# Designing a minibinder against a Streptomyces SH3 domain-containing protein

Our target is an SH3 domain-containing protein from Streptomyces.

Here is its sequence: MKSVVRRRGAIVAALSAGALALATGNASAANALIHVTSGAGAGVYNTTHTRFGKVGIPDLGFGDAIVADCWDRGDNLSNHGNVWYHTVSERYTAGTGQELFVTGWTYGAYVDGNEAFHSGDIPEC

And here is our starting minibinder: QLMKVNDRYVIIEIKRDDEKKFLVATVYDLETGKTYIFVQNKLPGETWEEVYEKLLEKIREVLQ

Co-folded model of the target and the binder:
Amino acid sequence: MKSVVRRRGAIVAALSAGALALATGNASAANALIHVTSGAGAGVYNTTHTRFGKVGIPDLGFGDAIVADCWDRGDNLSNHGNVWYHTVSERYTAGTGQELFVTGWTYGAYVDGNEAFHSGDIPEC
Amino acid sequence: QLMKVNDRYVIIEIKRDDEKKFLVATVYDLETGKTYIFVQNKLPGETWEEVYEKLLEKIREVLQ
């Protein structure tokens, strides 16, 4: 479970990042912080099709996190579905926890078992 | 060597990884003293000049 961060509506740079939709309901598509709860290892890929390779950063593991803004269809890996998260940043728990701004795609099943997709946390691209 | 993004943010380093096909920029926030890391991958058919421009655009977009 994600720890409860105080809602900082007055202080929150989230207003500038469009995350106000999370505080006041649906304004526009908002970025979602998605924790990696799968132990499979989630690569950050150049596209939703793995034949185009990974971005050359380390795979995400349990306890890491991504920020995603939408999902799209792509390769079906090991019969776990075709849902991919458009990833705009990520963090590694083993490091400083510093946000790394990268654009790529992570396989939803290997991130959180498609939970964010099923819950409607992010829209279709 | 150093490139200002604006009055607040300065790119202090850009590294190129030819093997893994990306650029990594380290950006320093003059107000808080914190750093931000940006990664821009190079797709097939792109030149490194194009990758560099994409990296700068992303930095400007995120950090104003």
């Amino acid at each position: 479970m994600k720890s409860v961060v105080r809602r900082r509506g007055a202080i929150v740079a989230a207003l500038s990042a469009g995350a106000l939709a999370l505080a006041t309901g649906n304004a526009s598509a908002a970025n979602a912080l998605i924790h990696v709860t799968s132990g499979a290892g989630a690569g950050v890929y150049n596209t939703t099709h793995t034949r185009f390779g990974k971005v050359g950063i380390p795979d995400l593991g349990f306890g890491d996190a991504i920020v995603a803004d939408c999902w799209d269809r792509g390769d079906n890996l090991s019969n776990h579905g075709n849902v991919w998260y458009h990833t705009v940043s990520e963090r590694y728990t083993a490091g400083t926890g510093q946000e790394l701004f990268v654009t790529g795609w992570t396989y939803g099943a290997y991130v959180d078992g498609n939970e964010a997709f099923h819950s409607g946390d992010i829209p279709e691209c | 060597q150093l490139m200002k993004v604006n009055d607040r943010y300065v790119i202090i380093e850009i590294k190129r990884d030819d093997e893994k096909k990306f650029l990594v920029a380290t950006v320093y926030d003059l107000e808080t003293g914190k750093t931000y890391i940006f990664v821009q991958n190079k797709l097939p058919g792109e030149t490194w000049e194009e990758v560099y421009e994409k990296l700068l655009e992303k930095i400007r977009e995120v950090l104003q």

Every structure and every effect on binding that we discuss is a computational judgment about a modelled interface, not a measurement.

## 1. Thr35Ser/Leu43Phe

We begin with Thr35Ser/Leu43Phe in the binder, a large predicted loss against the starting design, our template. Thr35 hydrogen-bonds to target Gln98, and Leu43 rests against target Asn46. The mutant cannot be placed reliably, so we can't tell whether the missing methyl group or the bulkier ring is responsible. We keep neither swap.

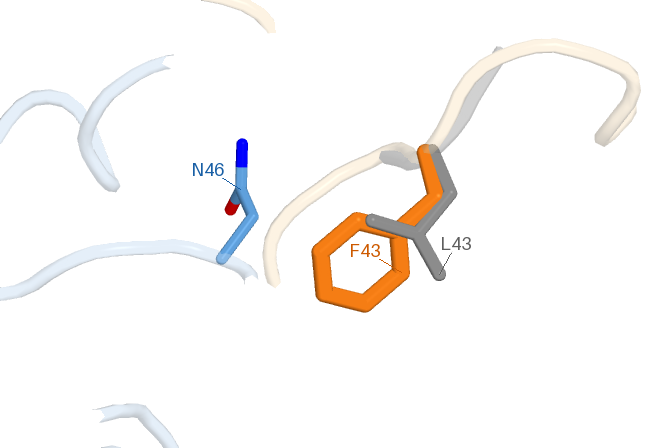
Leu43Phe overlaid on the template's pose beside target Asn46, with the old side chain gray, the new one orange and the target blue. Dashes in these pictures mark polar contacts in a single prediction; the description keeps to bonds found in a majority of the models.

## 2. Val39Ile/Asn41Phe

With Val39Ile/Asn41Phe, predicted affinity decreases sharply. Both positions lie on the binder's fourth strand, where Val39 touches target Leu100 and Val102, while Asn41 hydrogen-bonds to target Asn46 and leans on Val55. A phenylalanine side chain cannot make that bond, but this mutant, with no dependable pose, doesn't separate the two swaps. The template stays.

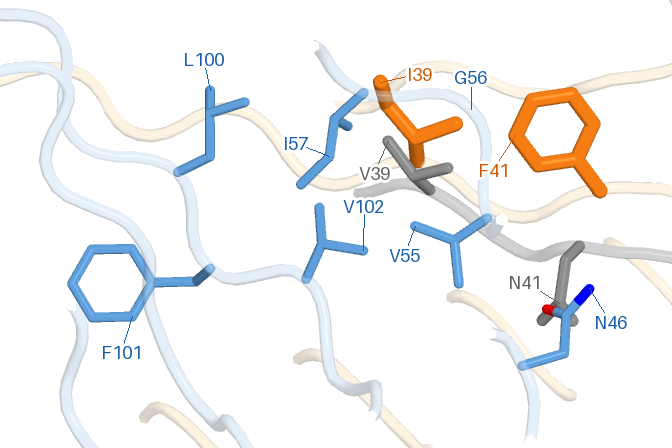
Val39Ile/Asn41Phe among target residues including Asn46, Val55, Ile57, Leu100 and Val102.

## 3. Val39Ile

Now take Val39Ile alone: it is predicted to be beneficial, and this mutant becomes the template. Isoleucine keeps valine's contacts with target Leu100 and Val102, along with the backbone hydrogen bond to Phe101, and it also reaches target Ile57. The extra carbon plausibly fills out a hydrophobic patch, while the branched shape still suits a strand. Looking back, this points to Asn41Phe as the source of the previous loss.

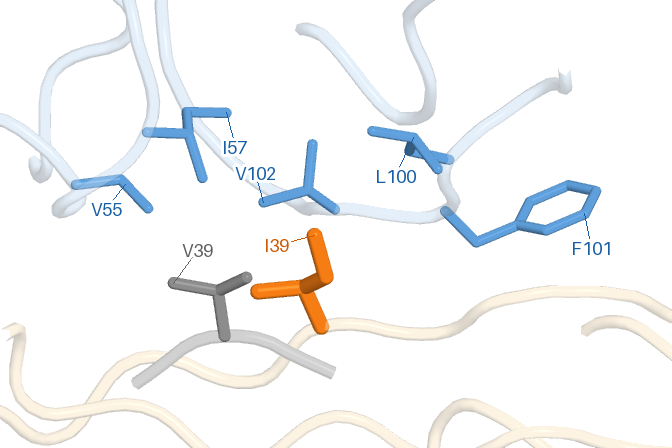
Val39Ile with target Val55, Ile57, Leu100, Phe101 and Val102.

## 4. Lys58Met

Lys58Met, on the binder's helix, is predicted to be strongly deleterious. Lysine hydrogen-bonds to target Thr103. Methionine only grazes target Phe101, Val102 and Thr103, and the binder shifts position. It has much of lysine's reach but no amino group, so the lost polar link is a likely cause. We keep lysine.

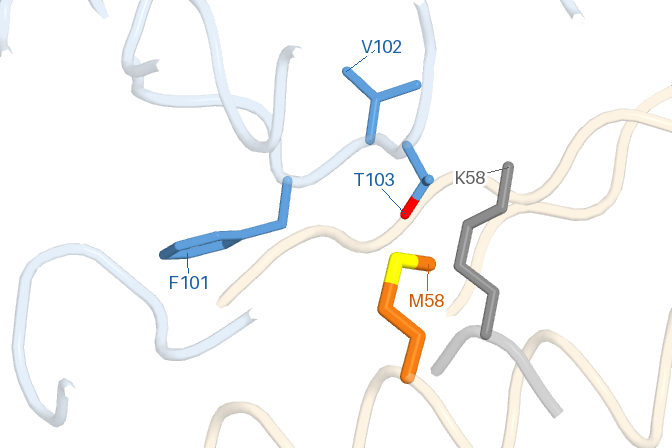
Lys58Met beside target Phe101, Val102 and Thr103.

## 5. Arg60Gln/Leu63Tyr

Arg60Gln/Leu63Tyr brings a large predicted loss, and we set it aside. Neither helix residue touches the target consistently in the template, and the mutant's placement is uncertain, so the contacts don't explain this one.

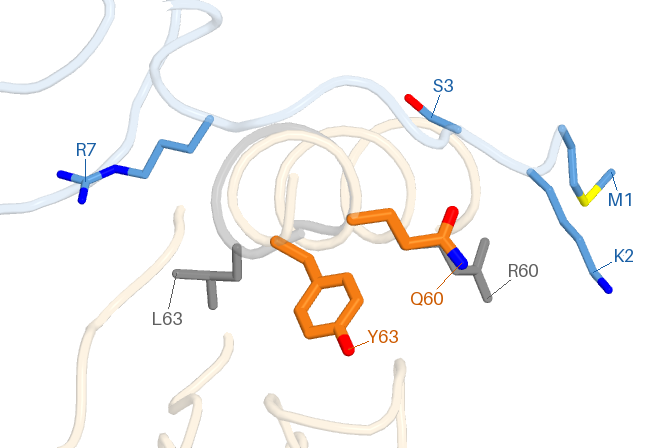
Arg60Gln/Leu63Tyr overlaid on the template's pose, with target Met1, Lys2, Ser3 and Arg7.

## 6. Glu53Leu/Glu61Asp

Predicted affinity falls steeply with Glu53Leu/Glu61Asp. These helix glutamates have no lasting target contact to lose, yet no clear binding arrangement emerges. Aspartate generally suits helices less well than glutamate, but an effect on the fold is only a guess. Both glutamates stay.

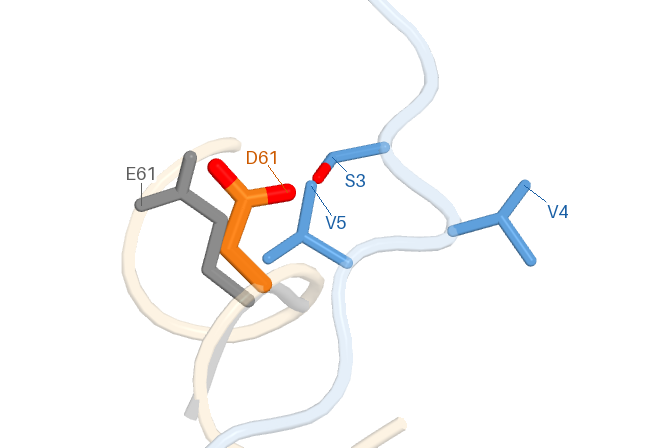
Glu61Asp overlaid on the template's pose, with target Ser3, Val4 and Val5.

## 7. Asn41Gln

What about Asn41Gln? It is predicted to be highly deleterious. Asparagine hydrogen-bonds to target Asn46 and touches Val55, whereas the glutamine mutant has no trustworthy pose. The amide is still there, just one carbon farther out. Taken with the phenylalanine result, this suggests that the site needs asparagine's short reach, and we retain it.

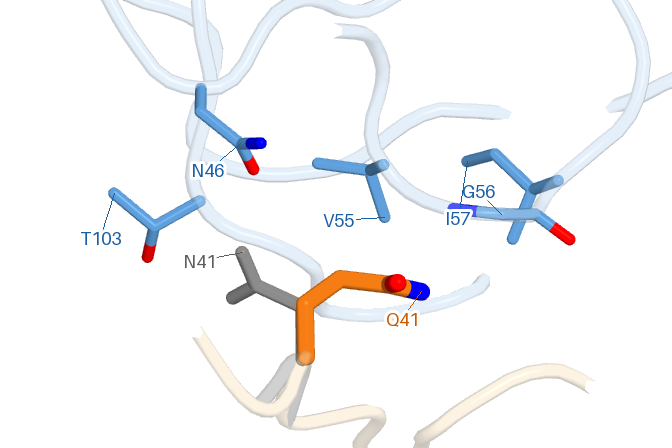
Asn41Gln overlaid on the template's pose, with target Asn46, Val55, Gly56, Ile57 and Thr103.

## 8. Ile37Ser/Gln64Tyr

For Ile37Ser/Gln64Tyr we get a large predicted loss. Ile37, on the fourth strand, lies against target Leu100 and pairs its backbone with Phe101, while the binder's terminal Gln64 makes no steady contact. The mutant's position is unresolved. Serine would offer Leu100 little hydrophobic surface, although we can't assign the loss to one swap. We drop both.

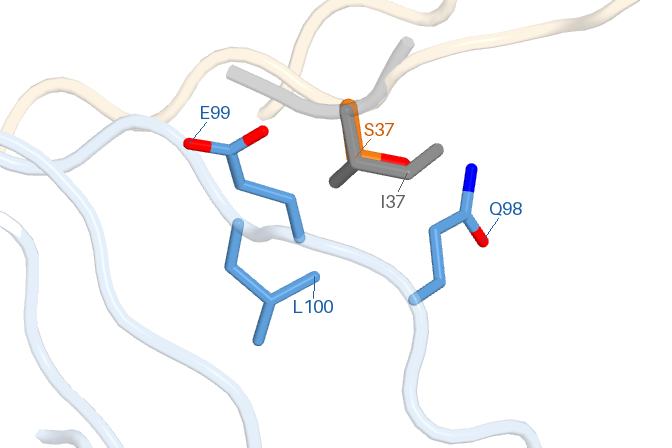
Ile37Ser overlaid on the template's pose, with target Gln98, Glu99 and Leu100.

## 9. Phe22Asn/Arg60Asn

Next comes Phe22Asn/Arg60Asn, and predicted affinity decreases greatly. Phe22, on the binder's third strand, sits against target Gly56, and Arg60 has no regular partner on the target. Glycine leaves its backbone open for a nonpolar group to cover, which asparagine may do poorly. With two swaps and no reliable pose, that remains a hypothesis, and the template stands.

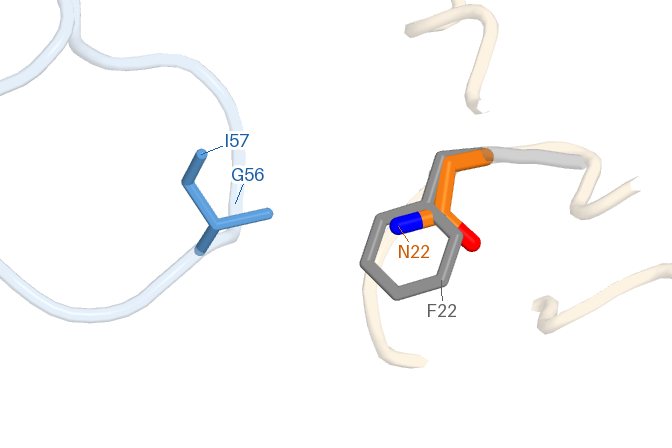
Phe22Asn overlaid on the template's pose, with target Gly56 and Ile57.

## 10. Val62Met

Val62Met is predicted to be severely deleterious. From the helix, Val62 presses against target Phe101, and with methionine the complex is no longer modelled with confidence. Perhaps a long, flexible side chain fits badly where a compact one meets the ring. Valine stays.

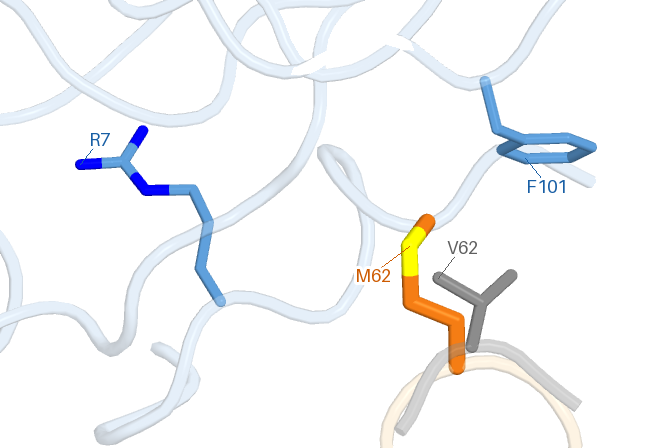
Val62Met with target Arg7 and Phe101.

## 11. Ile37Lys

Ile37Lys gives a large predicted loss, so we keep isoleucine. The template's contact with target Leu100 and backbone bond to Phe101 give way to an uncertain placement. Both serine and lysine here accompany heavy losses, which suggests that this strand position needs a hydrophobic side chain.

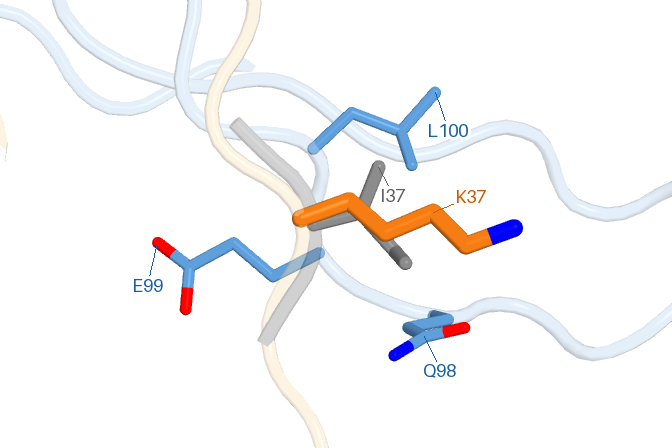
Ile37Lys overlaid on the template's pose, with target Gln98, Glu99 and Leu100.

## 12. Glu53Ile/Leu63Ser

With Glu53Ile/Leu63Ser, predicted affinity drops far below the template's, and neither swap survives. The original helix residues make no persistent target contact, and the mutant has no convincing pose. Leu63 might support the binder's own fold, but the interface offers no explanation.

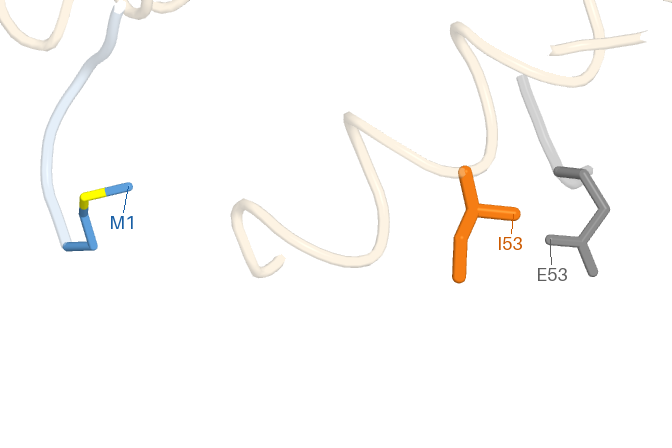
Glu53Ile with target Met1.

## 13. Phe38Trp

Phe38Trp is predicted to be strongly deleterious. Phe38, on the fourth strand, nestles against target Phe101, while the tryptophan mutant cannot be positioned with any certainty. Being aromatic is apparently not enough, and the larger ring may not fit. We stay with phenylalanine.

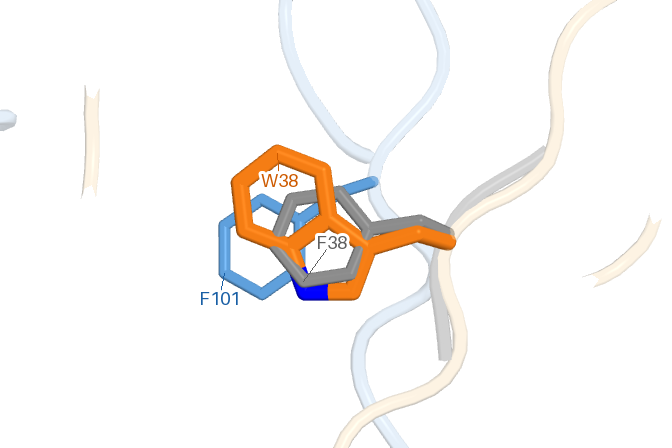
Phe38Trp overlaid on the template's pose, with target Phe101.

## 14. Phe38Ile/Leu63Phe

Phe38Ile/Leu63Phe produces a heavy predicted loss and is discarded. We remove the ring that meets target Phe101, add one at a helix position without steady contact, and obtain no dependable pose. Either swap could be responsible, though both replacements at position 38 are consistent with a preference for phenylalanine's shape.

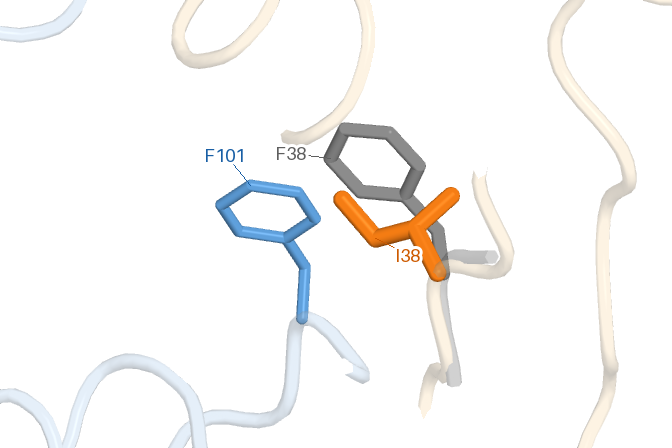
Phe38Ile overlaid on the template's pose, with target Phe101.

## 15. Leu43Ser/Glu61Ala

Predicted affinity decreases sharply for Leu43Ser/Glu61Ala, leaving the template unchanged. Leu43 reaches from a loop to target Asn46, Glu61 has no stable contact, and the mutant's placement is unclear. Leucine may be a better size here than serine or phenylalanine, but each of those came with a second swap.

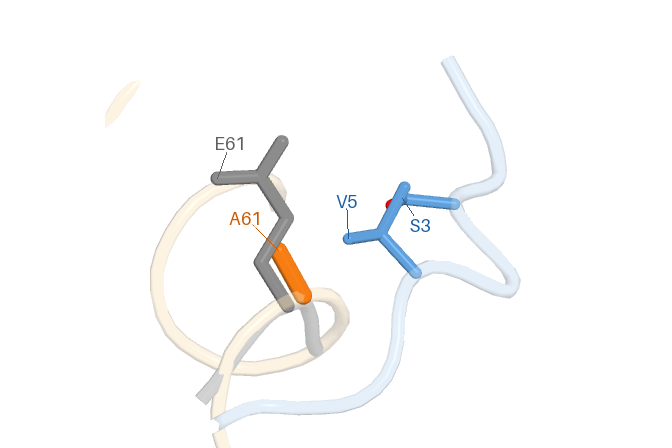
Glu61Ala overlaid on the template's pose, with target Ser3 and Val5.

## 16. Phe22Asn

Phe22Asn by itself is a large predicted loss, and we don't carry it forward. Phenylalanine covers target Gly56, and asparagine again leaves us without a credible pose. So this swap is damaging even without Arg60Asn, probably because it takes nonpolar surface away from that target loop.

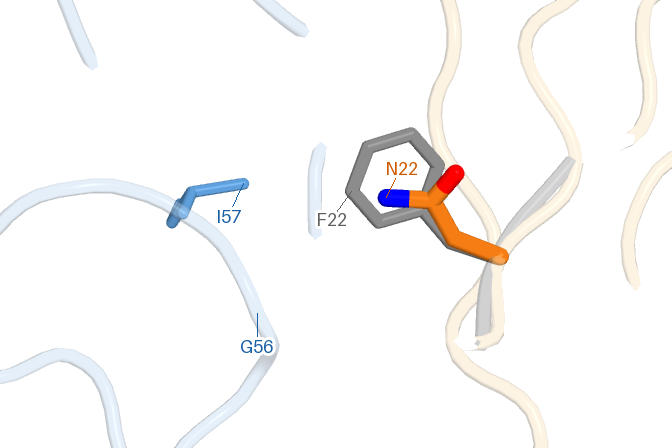
Phe22Asn alone, overlaid on the template's pose, with target Gly56 and Ile57.

## 17. Phe22Leu/Tyr36Leu

Phe22Leu/Tyr36Leu gives a large predicted gain and becomes the template. Leu22 keeps the contact with target Gly56, so a ring is not essential there. On the fourth strand, Tyr36 only brushes target Gln98 and Phe101 in the outgoing template, whereas Leu36 sits firmly against Phe101, and the binder's pose shifts. The smaller hydrophobic side chains may let the surfaces settle together more closely. Because the swaps arrive together, neither gets the credit alone.

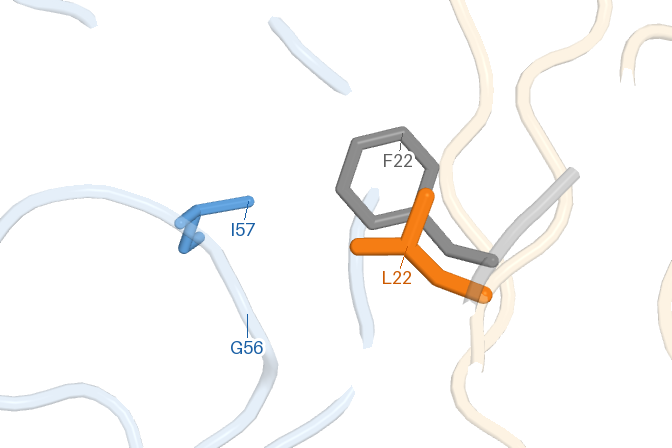
Phe22Leu with target Gly56 and Ile57.

## What this target wants from a binder

Our best design carries Phe22Leu/Tyr36Leu/Val39Ile, with a confidently modelled interface and a large predicted gain over the start.

Here is its sequence: QLMKVNDRYVIIEIKRDDEKKLLVATVYDLETGKTLIFIQNKLPGETWEEVYEKLLEKIREVLQ

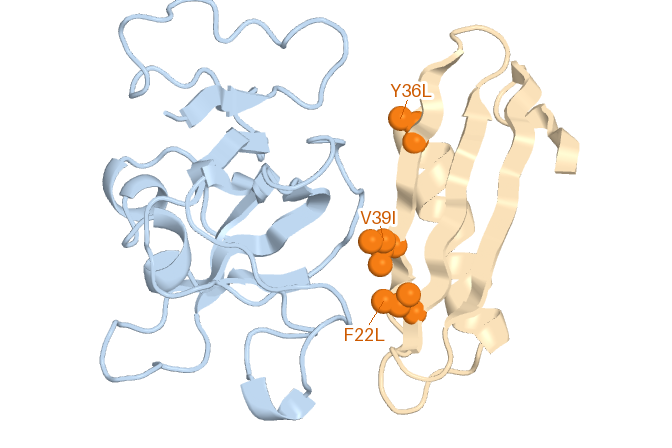
The whole final complex, with the target pale blue, the binder pale orange and the Phe22Leu/Tyr36Leu/Val39Ile side chains as orange spheres.

The predictions favor a binder strand running along the target's Gln98 to Val102 stretch, with backbone hydrogen bonds from Thr35 to target Gln98, and from Ile37 and Ile39 to target Phe101. Around that strand, they favor closely fitted hydrophobic side chains. Binder Leu36, Phe38 and Val62 gather around target Phe101. Binder Ile37 meets target Leu100, and binder Ile39 spans target Ile57, Leu100 and Val102. Binder Leu22, alongside Lys20, covers target Gly56.

They also favor two polar links: a short amide at binder position 41 for target Asn46, which binder Leu43 also touches, and lysine at position 58 for target Thr103.

What should we avoid? The predictions argue against polar residues at binder positions 22 and 37, larger side chains at 38, 41 and 62, and losing the hydrogen bond at 58. They also counsel care with helix positions that lack steady target contacts, since paired swaps there bring large predicted losses too.